# Editing a nanobody against the XerC core-binding domain

Target, the core-binding domain of *Staphylococcus aureus* tyrosine recombinase XerC: MNHIQDAFLNTLKVERNFSEHTLKSYQDDLIQFNQFLEQEHLELNTFEYRDARNYLSYLYSNHLKRTSVSRKISTLRTFYEYWM

Starting nanobody (VHH, 120 residues): EVQLVESGGGLVQAGGSLRLSCAASGFTGAFHRMDWYRQAPGKQRVVVASISFGGRTKYSNSVKGRFTISRDNAKNTVYLQMNSLKPEDTAVYYCAALSSSPGGESYRYWGQGTQVTVSS

A model of the two together, with the target as the first chain:
Amino acid sequence: MNHIQDAFLNTLKVERNFSEHTLKSYQDDLIQFNQFLEQEHLELNTFEYRDARNYLSYLYSNHLKRTSVSRKISTLRTFYEYWM
Amino acid sequence: EVQLVESGGGLVQAGGSLRLSCAASGFTGAFHRMDWYRQAPGKQRVVVASISFGGRTKYSNSVKGRFTISRDNAKNTVYLQMNSLKPEDTAVYYCAALSSSPGGESYRYWGQGTQVTVSS
Repeated sequence: MNHIQDAFLNTLKVERNFSEHTLKSYQDDLIQFNQFLEQEHLELNTFEYRDARNYLSYLYSNHLKRTSVSRKISTLRTFYEYWM
Repeated sequence: EVQLVESGGGLVQAGGSLRLSCAASGFTGAFHRMDWYRQAPGKQRVVVASISFGGRTKYSNSVKGRFTISRDNAKNTVYLQMNSLKPEDTAVYYCAALSSSPGGESYRYWGQGTQVTVSS
């Protein structure tokens, strides 16, 4: 887990008082995202819109439900808004 | 059971071309990465080319510009177009695929290999 992602999760815990269950979901989403970045030879700062479309396609190819995919994408948007 | 099966190997004259294919069966998900490796007689198995789910490629310096890796995600199939073949390309070529669980565990699968022989 990247130190910026750890800071993001801590901000959600401290400033937004997110439940442990919700924080675990965000953490799991970031872990899966980081695996995708690694295999795509991407860094957090080189991930672009095309890569997001590929991630979406990857998740659906692994038969994730629409609601699960939507939540994972929402986690990424929230993270990038925090970081940028 | 996940099985990777290579095809397209054979005997070819130097300067010639071959196209290798590797199809996966028994796997219902998507592979993060698919690779081609080769093992020349008396040498260690080494990576030749890799391709990510999103289509990003890497090549060893020895094949860059001559070989092209591609994949069909819908068929869980990877290809290796080999052009301008040299006798030093003679090897058993292996397909490999990498999958991941949502919990972060990675799994690697190997094919049985296909022989490529380049004569001068």

The site comprised target helix residues, including Gln35, Gln39, Glu40, Asp51, Ser57, Tyr58, Ser61 and Asn62, and the loop residues His41, Leu42 and His63. The binder's CDR1 reached from Gln39 to His63, CDR2 surrounded Glu40, and CDR3 met Gln35. Numbering is sequential along each chain, without an antibody scheme, and all edits were to the binder. Structures and binding effects were computed rather than measured, and may be mistaken.

## Step 1: His32Tyr/Ser100Val

The predicted interaction with the target benefited from His32Tyr/Ser100Val, which became the running best. Binder Tyr32 still lay against target Gln39 but lost histidine's packing and hydrogen bond with target Tyr58. Valine, lacking a hydroxyl, gave up serine's bond to target Gln35. Contacts were mostly lost, so they did not explain the gain.

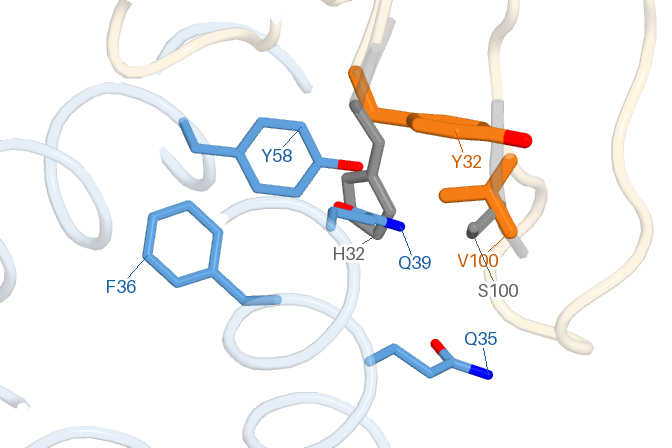
His32Tyr/Ser100Val, with old side chains gray, new ones orange, and target Gln35, Phe36, Gln39 and Tyr58 blue. Throughout, dashed lines are the polar contacts of just the one model drawn; the text follows the consensus of the predictions, so the two can differ.

## Step 2: Gly55Lys

Gly55Lys was a winner for predicted binding and was carried forward. This CDR2 position only grazed target Glu40 before and after. A positive charge near that carboxylate may have helped, although no salt bridge appeared.

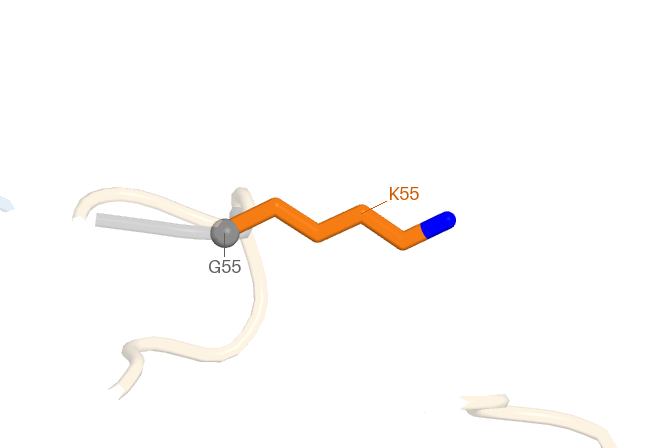
Gly55Lys, with no target residue close enough to be drawn.

## Step 3: Lys58Thr/Glu105Ser

The binder bearing Lys58Thr/Glu105Ser was predicted to engage the target less tightly than the running best and was dropped. Binder position 58 lost its glancing contact with target His41, while position 105 had no stable partner either way. Binder Arg56 also lost its salt bridge to target Glu40, a possible indirect cost that could not be assigned to either edit.

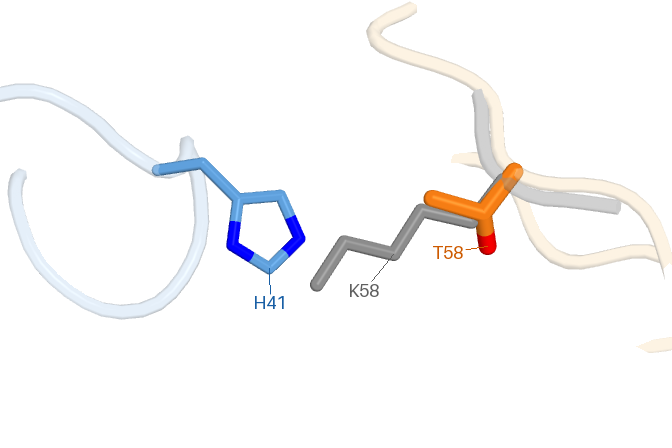
Lys58Thr beside target His41.

## Step 4: Ala30Ser/Tyr32Ile

The modelled interaction improved with Ala30Ser/Tyr32Ile, and both edits joined the running best. Binder Ser30 kept the backbone hydrogen bond to target Asn62 and added a side-chain bond to target Ser61. Ile32 packed against target Gln39 and Tyr58, as tyrosine by then did, and also reached Phe36. Hydrogen bonds returned between binder Arg33 and target Gln39, and between the binder's Gly104 backbone and target Gln35. A small hydroxyl plausibly suited the polar edge and an aliphatic group the aromatic patch, though neither edit was tested alone.

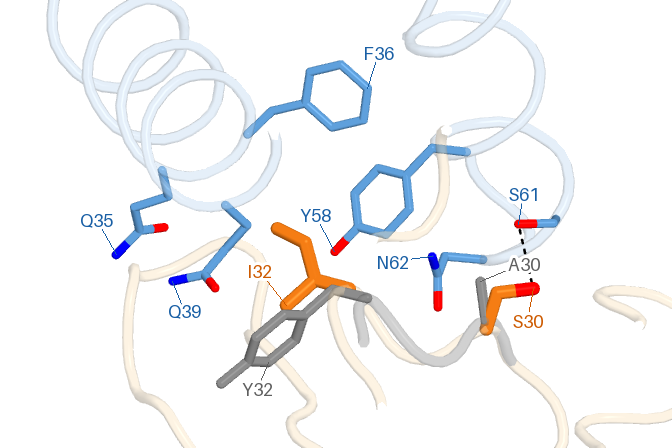
Ala30Ser/Tyr32Ile with target Phe36, Gln39, Tyr58, Ser61 and Asn62.

## Step 5: Phe27Thr/Phe53Ser

Phe27Thr/Phe53Ser was a heavy loss for predicted binding and was discarded. Binder Phe53 had rested on target Ser57 and Tyr58, whereas Phe27 had only brushed target Asn62. The variant could not be placed reliably, leaving its contacts unknown. Removing both rings may have cost interface packing, support for CDR1, or both.

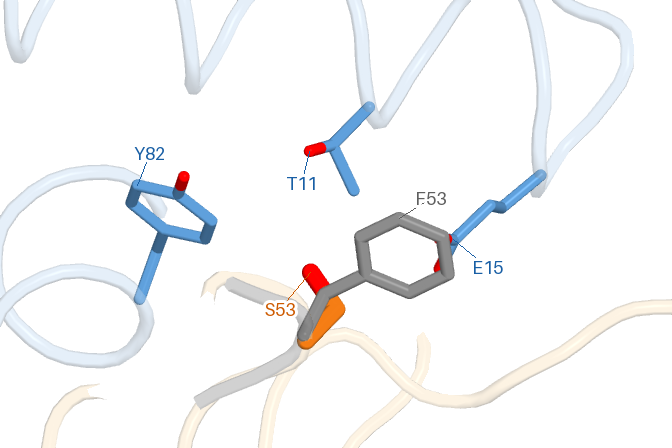
Phe53Ser, with the old binder laid onto the new pose, and target Thr11, Glu15 and Tyr82.

## Step 6: Gly54Ser

With Gly54Ser, the binder was expected to hold the target about as tightly as the running best, which was retained. Serine preserved the backbone hydrogen bond to target Glu40 and added another through its hydroxyl. Binder Arg56, however, lost its salt bridge to target Asp51 and its contact with Leu42, so gains and losses may have cancelled.

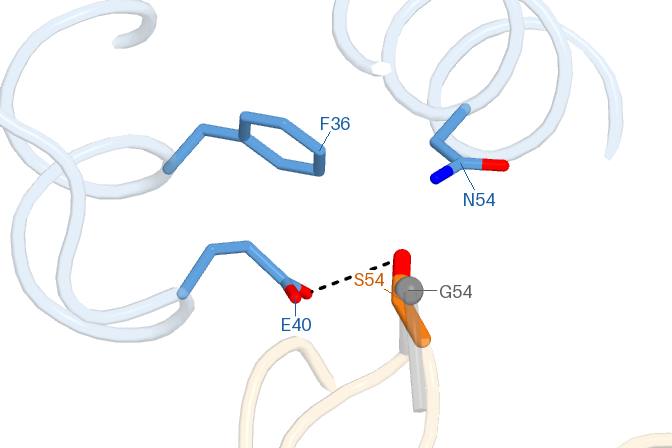
Gly54Ser with target Phe36, Glu40 and Asn54.

## Step 7: Ser30His/Arg33Asn

The computed interaction suffered badly with Ser30His/Arg33Asn, and the pair was rejected. Binder His30 made more extensive contact with target Ser61, including a bond to its backbone. The shorter Asn33 touched target Gln39 without arginine's hydrogen bond, and binder Lys58 and Gly104 lost their holds on target His41 and Gln35, respectively. These losses may have outweighed the added contacts.

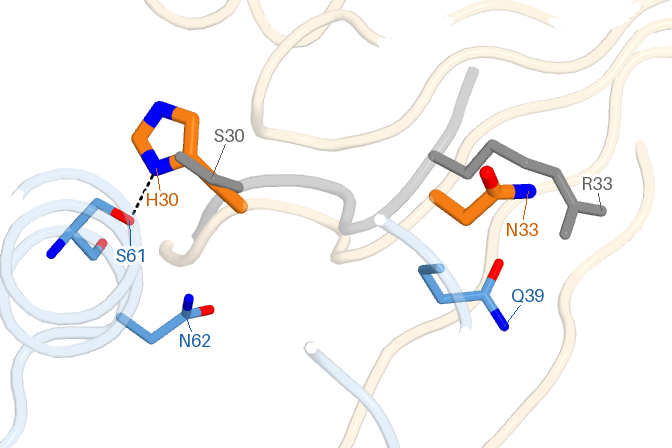
Ser30His/Arg33Asn with target Gln39, Ser61 and Asn62.

## Step 8: Phe31Thr

Phe31Thr was a major setback for predicted binding and was not kept. Phenylalanine had scarcely touched target Tyr58; threonine packed against it and made a backbone hydrogen bond to target Gln39. The pose shifted, however, breaking the bonds from binder Thr28 and Ser30 to target Ser61, Asn62 and His63. The ring may therefore have served to shape CDR1.

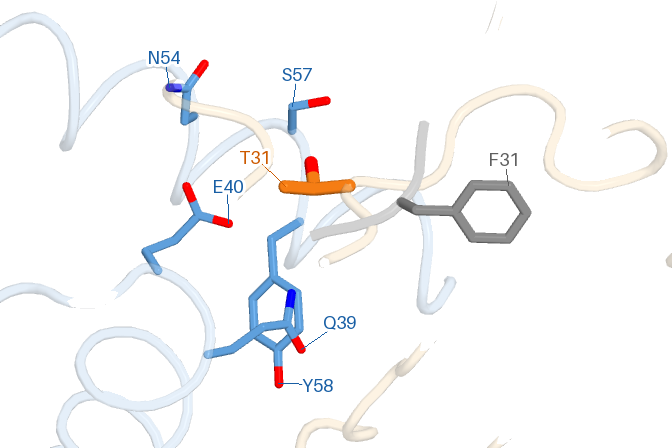
Phe31Thr, with the old binder laid onto the new pose, near target Gln39, Glu40 and Tyr58.

## Step 9: Ser30Ala/Lys58Glu

The Ser30Ala/Lys58Glu variant was modelled to bind about as tightly as the running best and did not replace it. Binder Ala30 traded the hydrogen bond to target Ser61 for packing against Ser61 and Tyr58. Binder Glu58 hydrogen-bonded to target His41, where lysine had packed, while Arg56 lost its salt bridge to target Glu40. The exchanges appeared to balance.

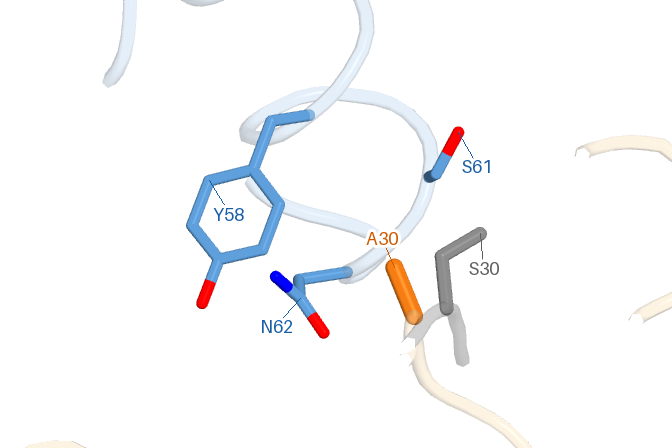
Ser30Ala with target Tyr58, Ser61 and Asn62.

## Step 10: Gly29Gln

The predicted interaction weakened with Gly29Gln, so glycine stayed. It had only skimmed target Ser61, Asn62 and His63. Glutamine packed against Asn62, but binder Ser30 lost its backbone bond to that residue, as did Gly104 to target Gln35. A side chain here may have disturbed a loop conformation that glycine allowed.

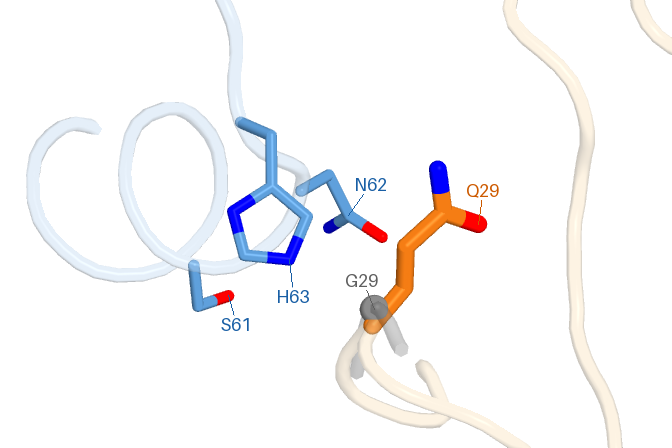
Gly29Gln with target Ser61, Asn62 and His63.

## Step 11: Arg33Lys

Arg33Lys counted as a loss for computed binding and was set aside. Lysine lay against target Gln39 without forming arginine's hydrogen bond. Because the charge was unchanged, the reach and bonding geometry of the guanidinium group probably mattered.

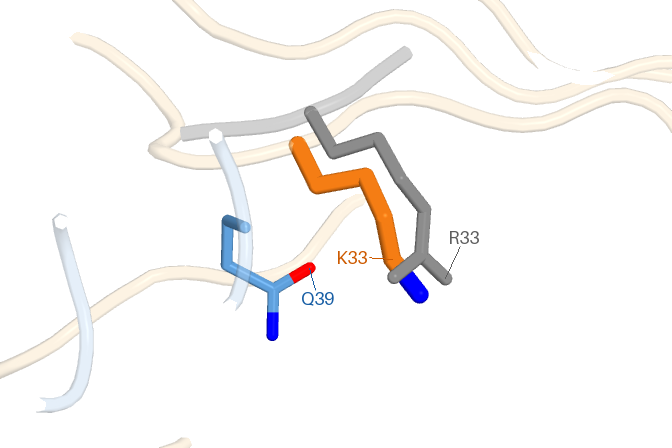
Arg33Lys beside target Gln39.

## Step 12: Ile32Tyr/Glu105Asp

The binder carrying Ile32Tyr/Glu105Asp was predicted to bind far less tightly than the running best and was discarded. Binder Tyr32 retained contact with target Gln39 and Tyr58 but lost Phe36, while position 105 still made no lasting contact. Together with step 4, this suggested that reaching target Phe36 mattered, although an effect of Asp105 could not be excluded.

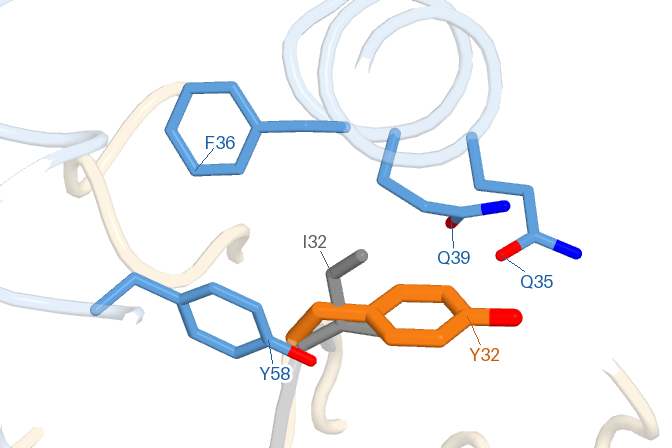
Ile32Tyr with target Gln35, Phe36, Gln39 and Tyr58.

## Step 13: Ile32Leu/Val100Ser

The modelled interaction was essentially unaffected by Ile32Leu/Val100Ser, and the running best stood. Leucine kept isoleucine's target contacts, including Phe36, and added Gln35. Binder Ser100 hydrogen-bonded to target Gln35, which valine had only grazed, but binder Arg56 lost its salt bridge to target Glu40. Another aliphatic residue thus seemed acceptable at position 32, at least in this pairing.

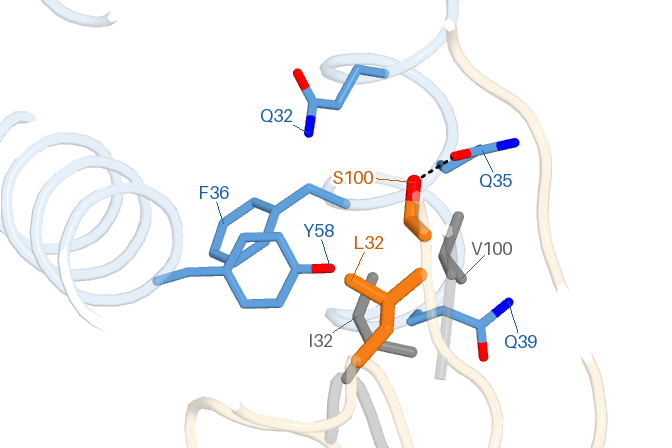
Ile32Leu/Val100Ser with target Gln32, Gln35, Phe36, Gln39 and Tyr58.

## Step 14: Ser52Asn

Ser52Asn was a large loss for predicted binding and was rejected. Serine had both packed against and hydrogen-bonded to target Glu40. Asparagine kept that bond and added one to the target's Gln39 backbone, but binder Arg56 lost its packing against target Glu40 and Leu42 and its Glu40 salt bridge. The larger amide probably crowded CDR2.

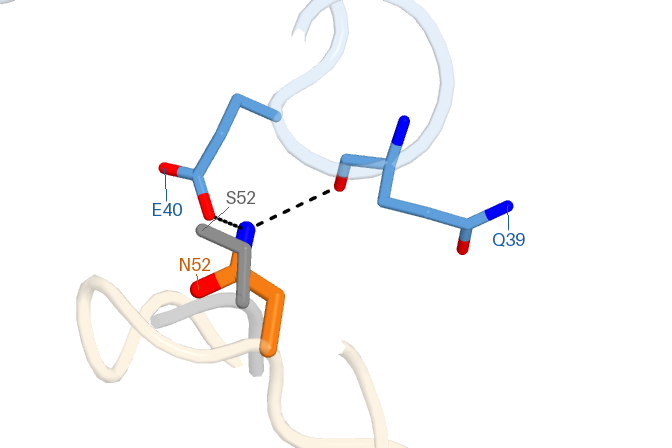
Ser52Asn with target Gln39 and Glu40.

## Step 15: Arg33Lys/Leu98Arg

With Arg33Lys/Leu98Arg, the binder was expected to engage far less tightly than the running best, and neither edit was kept. Binder position 33 again lost its hydrogen bond to target Gln39, which Arg98, like leucine, hardly touched. The backbone bond from binder Gly104 to target Gln35 also disappeared. The drop exceeded that for Arg33Lys alone, suggesting a further cost from a long, charged residue at position 98.

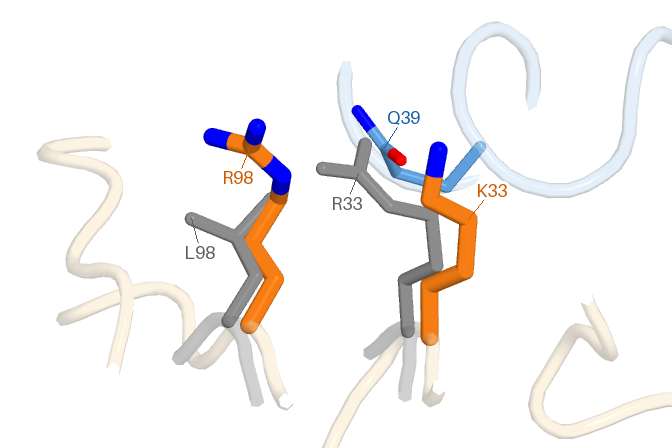
Arg33Lys/Leu98Arg beside target Gln39.

## Step 16: Phe31Val/Lys58Gln

The computed interaction suffered greatly with Phe31Val/Lys58Gln, which was dropped. Binder Gln58 kept the packing against target His41 and added a hydrogen bond, while Val31, like phenylalanine, made only faint contact. Binder Thr28 and Ser30 lost their respective bonds to target His63 and Ser61. This echoed step 8 and again suggested that Phe31 supported CDR1, though the pair's effects were not separated.

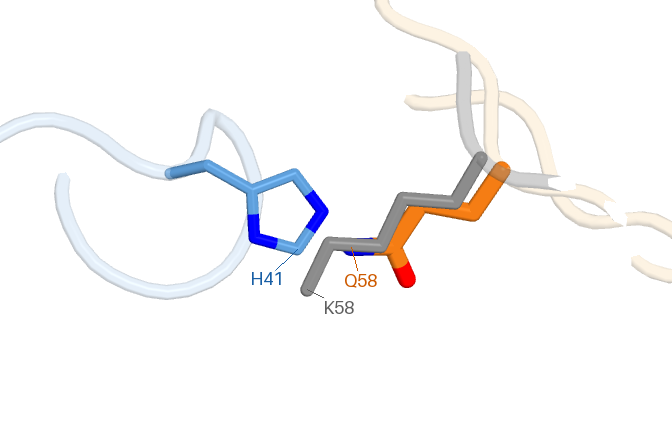
Lys58Gln beside target His41.

## Final design: Ala30Ser/His32Ile/Gly55Lys/Ser100Val

The best design overall came from step 4: EVQLVESGGGLVQAGGSLRLSCAASGFTGSFIRMDWYRQAPGKQRVVVASISFGKRTKYSNSVKGRFTISRDNAKNTVYLQMNSLKPEDTAVYYCAALSVSPGGESYRYWGQGTQVTVSS

Its predicted binding was far better than the starting nanobody's, and its interface was modelled with moderate confidence.

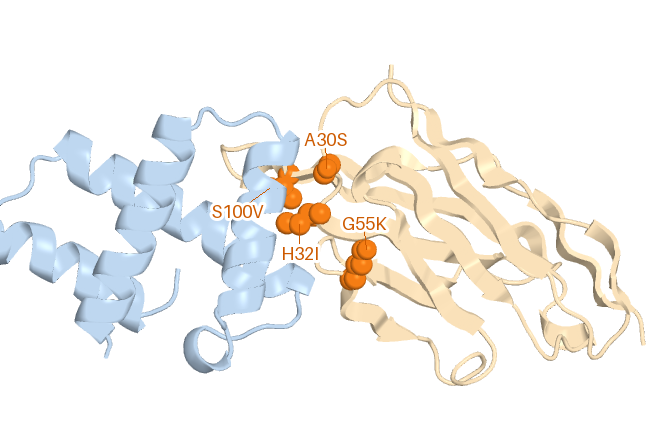
The final complex, with the target pale blue, the binder pale orange, and side chains differing from the start as orange spheres.

## What the target wants from a binder

In CDR1, the predictions favored an aliphatic residue at position 32 against target Phe36, Gln39 and Tyr58, and arginine at 33 to bond with Gln39. They also favored glycine at 29, a small residue at 30 and phenylalanine at 31, apparently to align the loop's backbone with target Asn62 and His63.

In CDR2, the favored arrangement enclosed target Glu40 with a compact Ser52, the backbones of Phe53 and Gly54, and Arg56, which also paired with target Asp51. The Phe53 ring covered target Ser57 and Tyr58, and lysine was preferred to glycine at binder position 55. CDR3 contributed mainly a backbone bond from Gly104 to target Gln35.

The predictions disfavored the larger residues tried at binder positions 29 and 52, the replacements for Arg33, arginine at 98 alongside Lys33, and variants that removed the CDR1 or CDR2 phenylalanines. An extra hydrogen bond did not reliably improve predicted binding when existing contacts were displaced.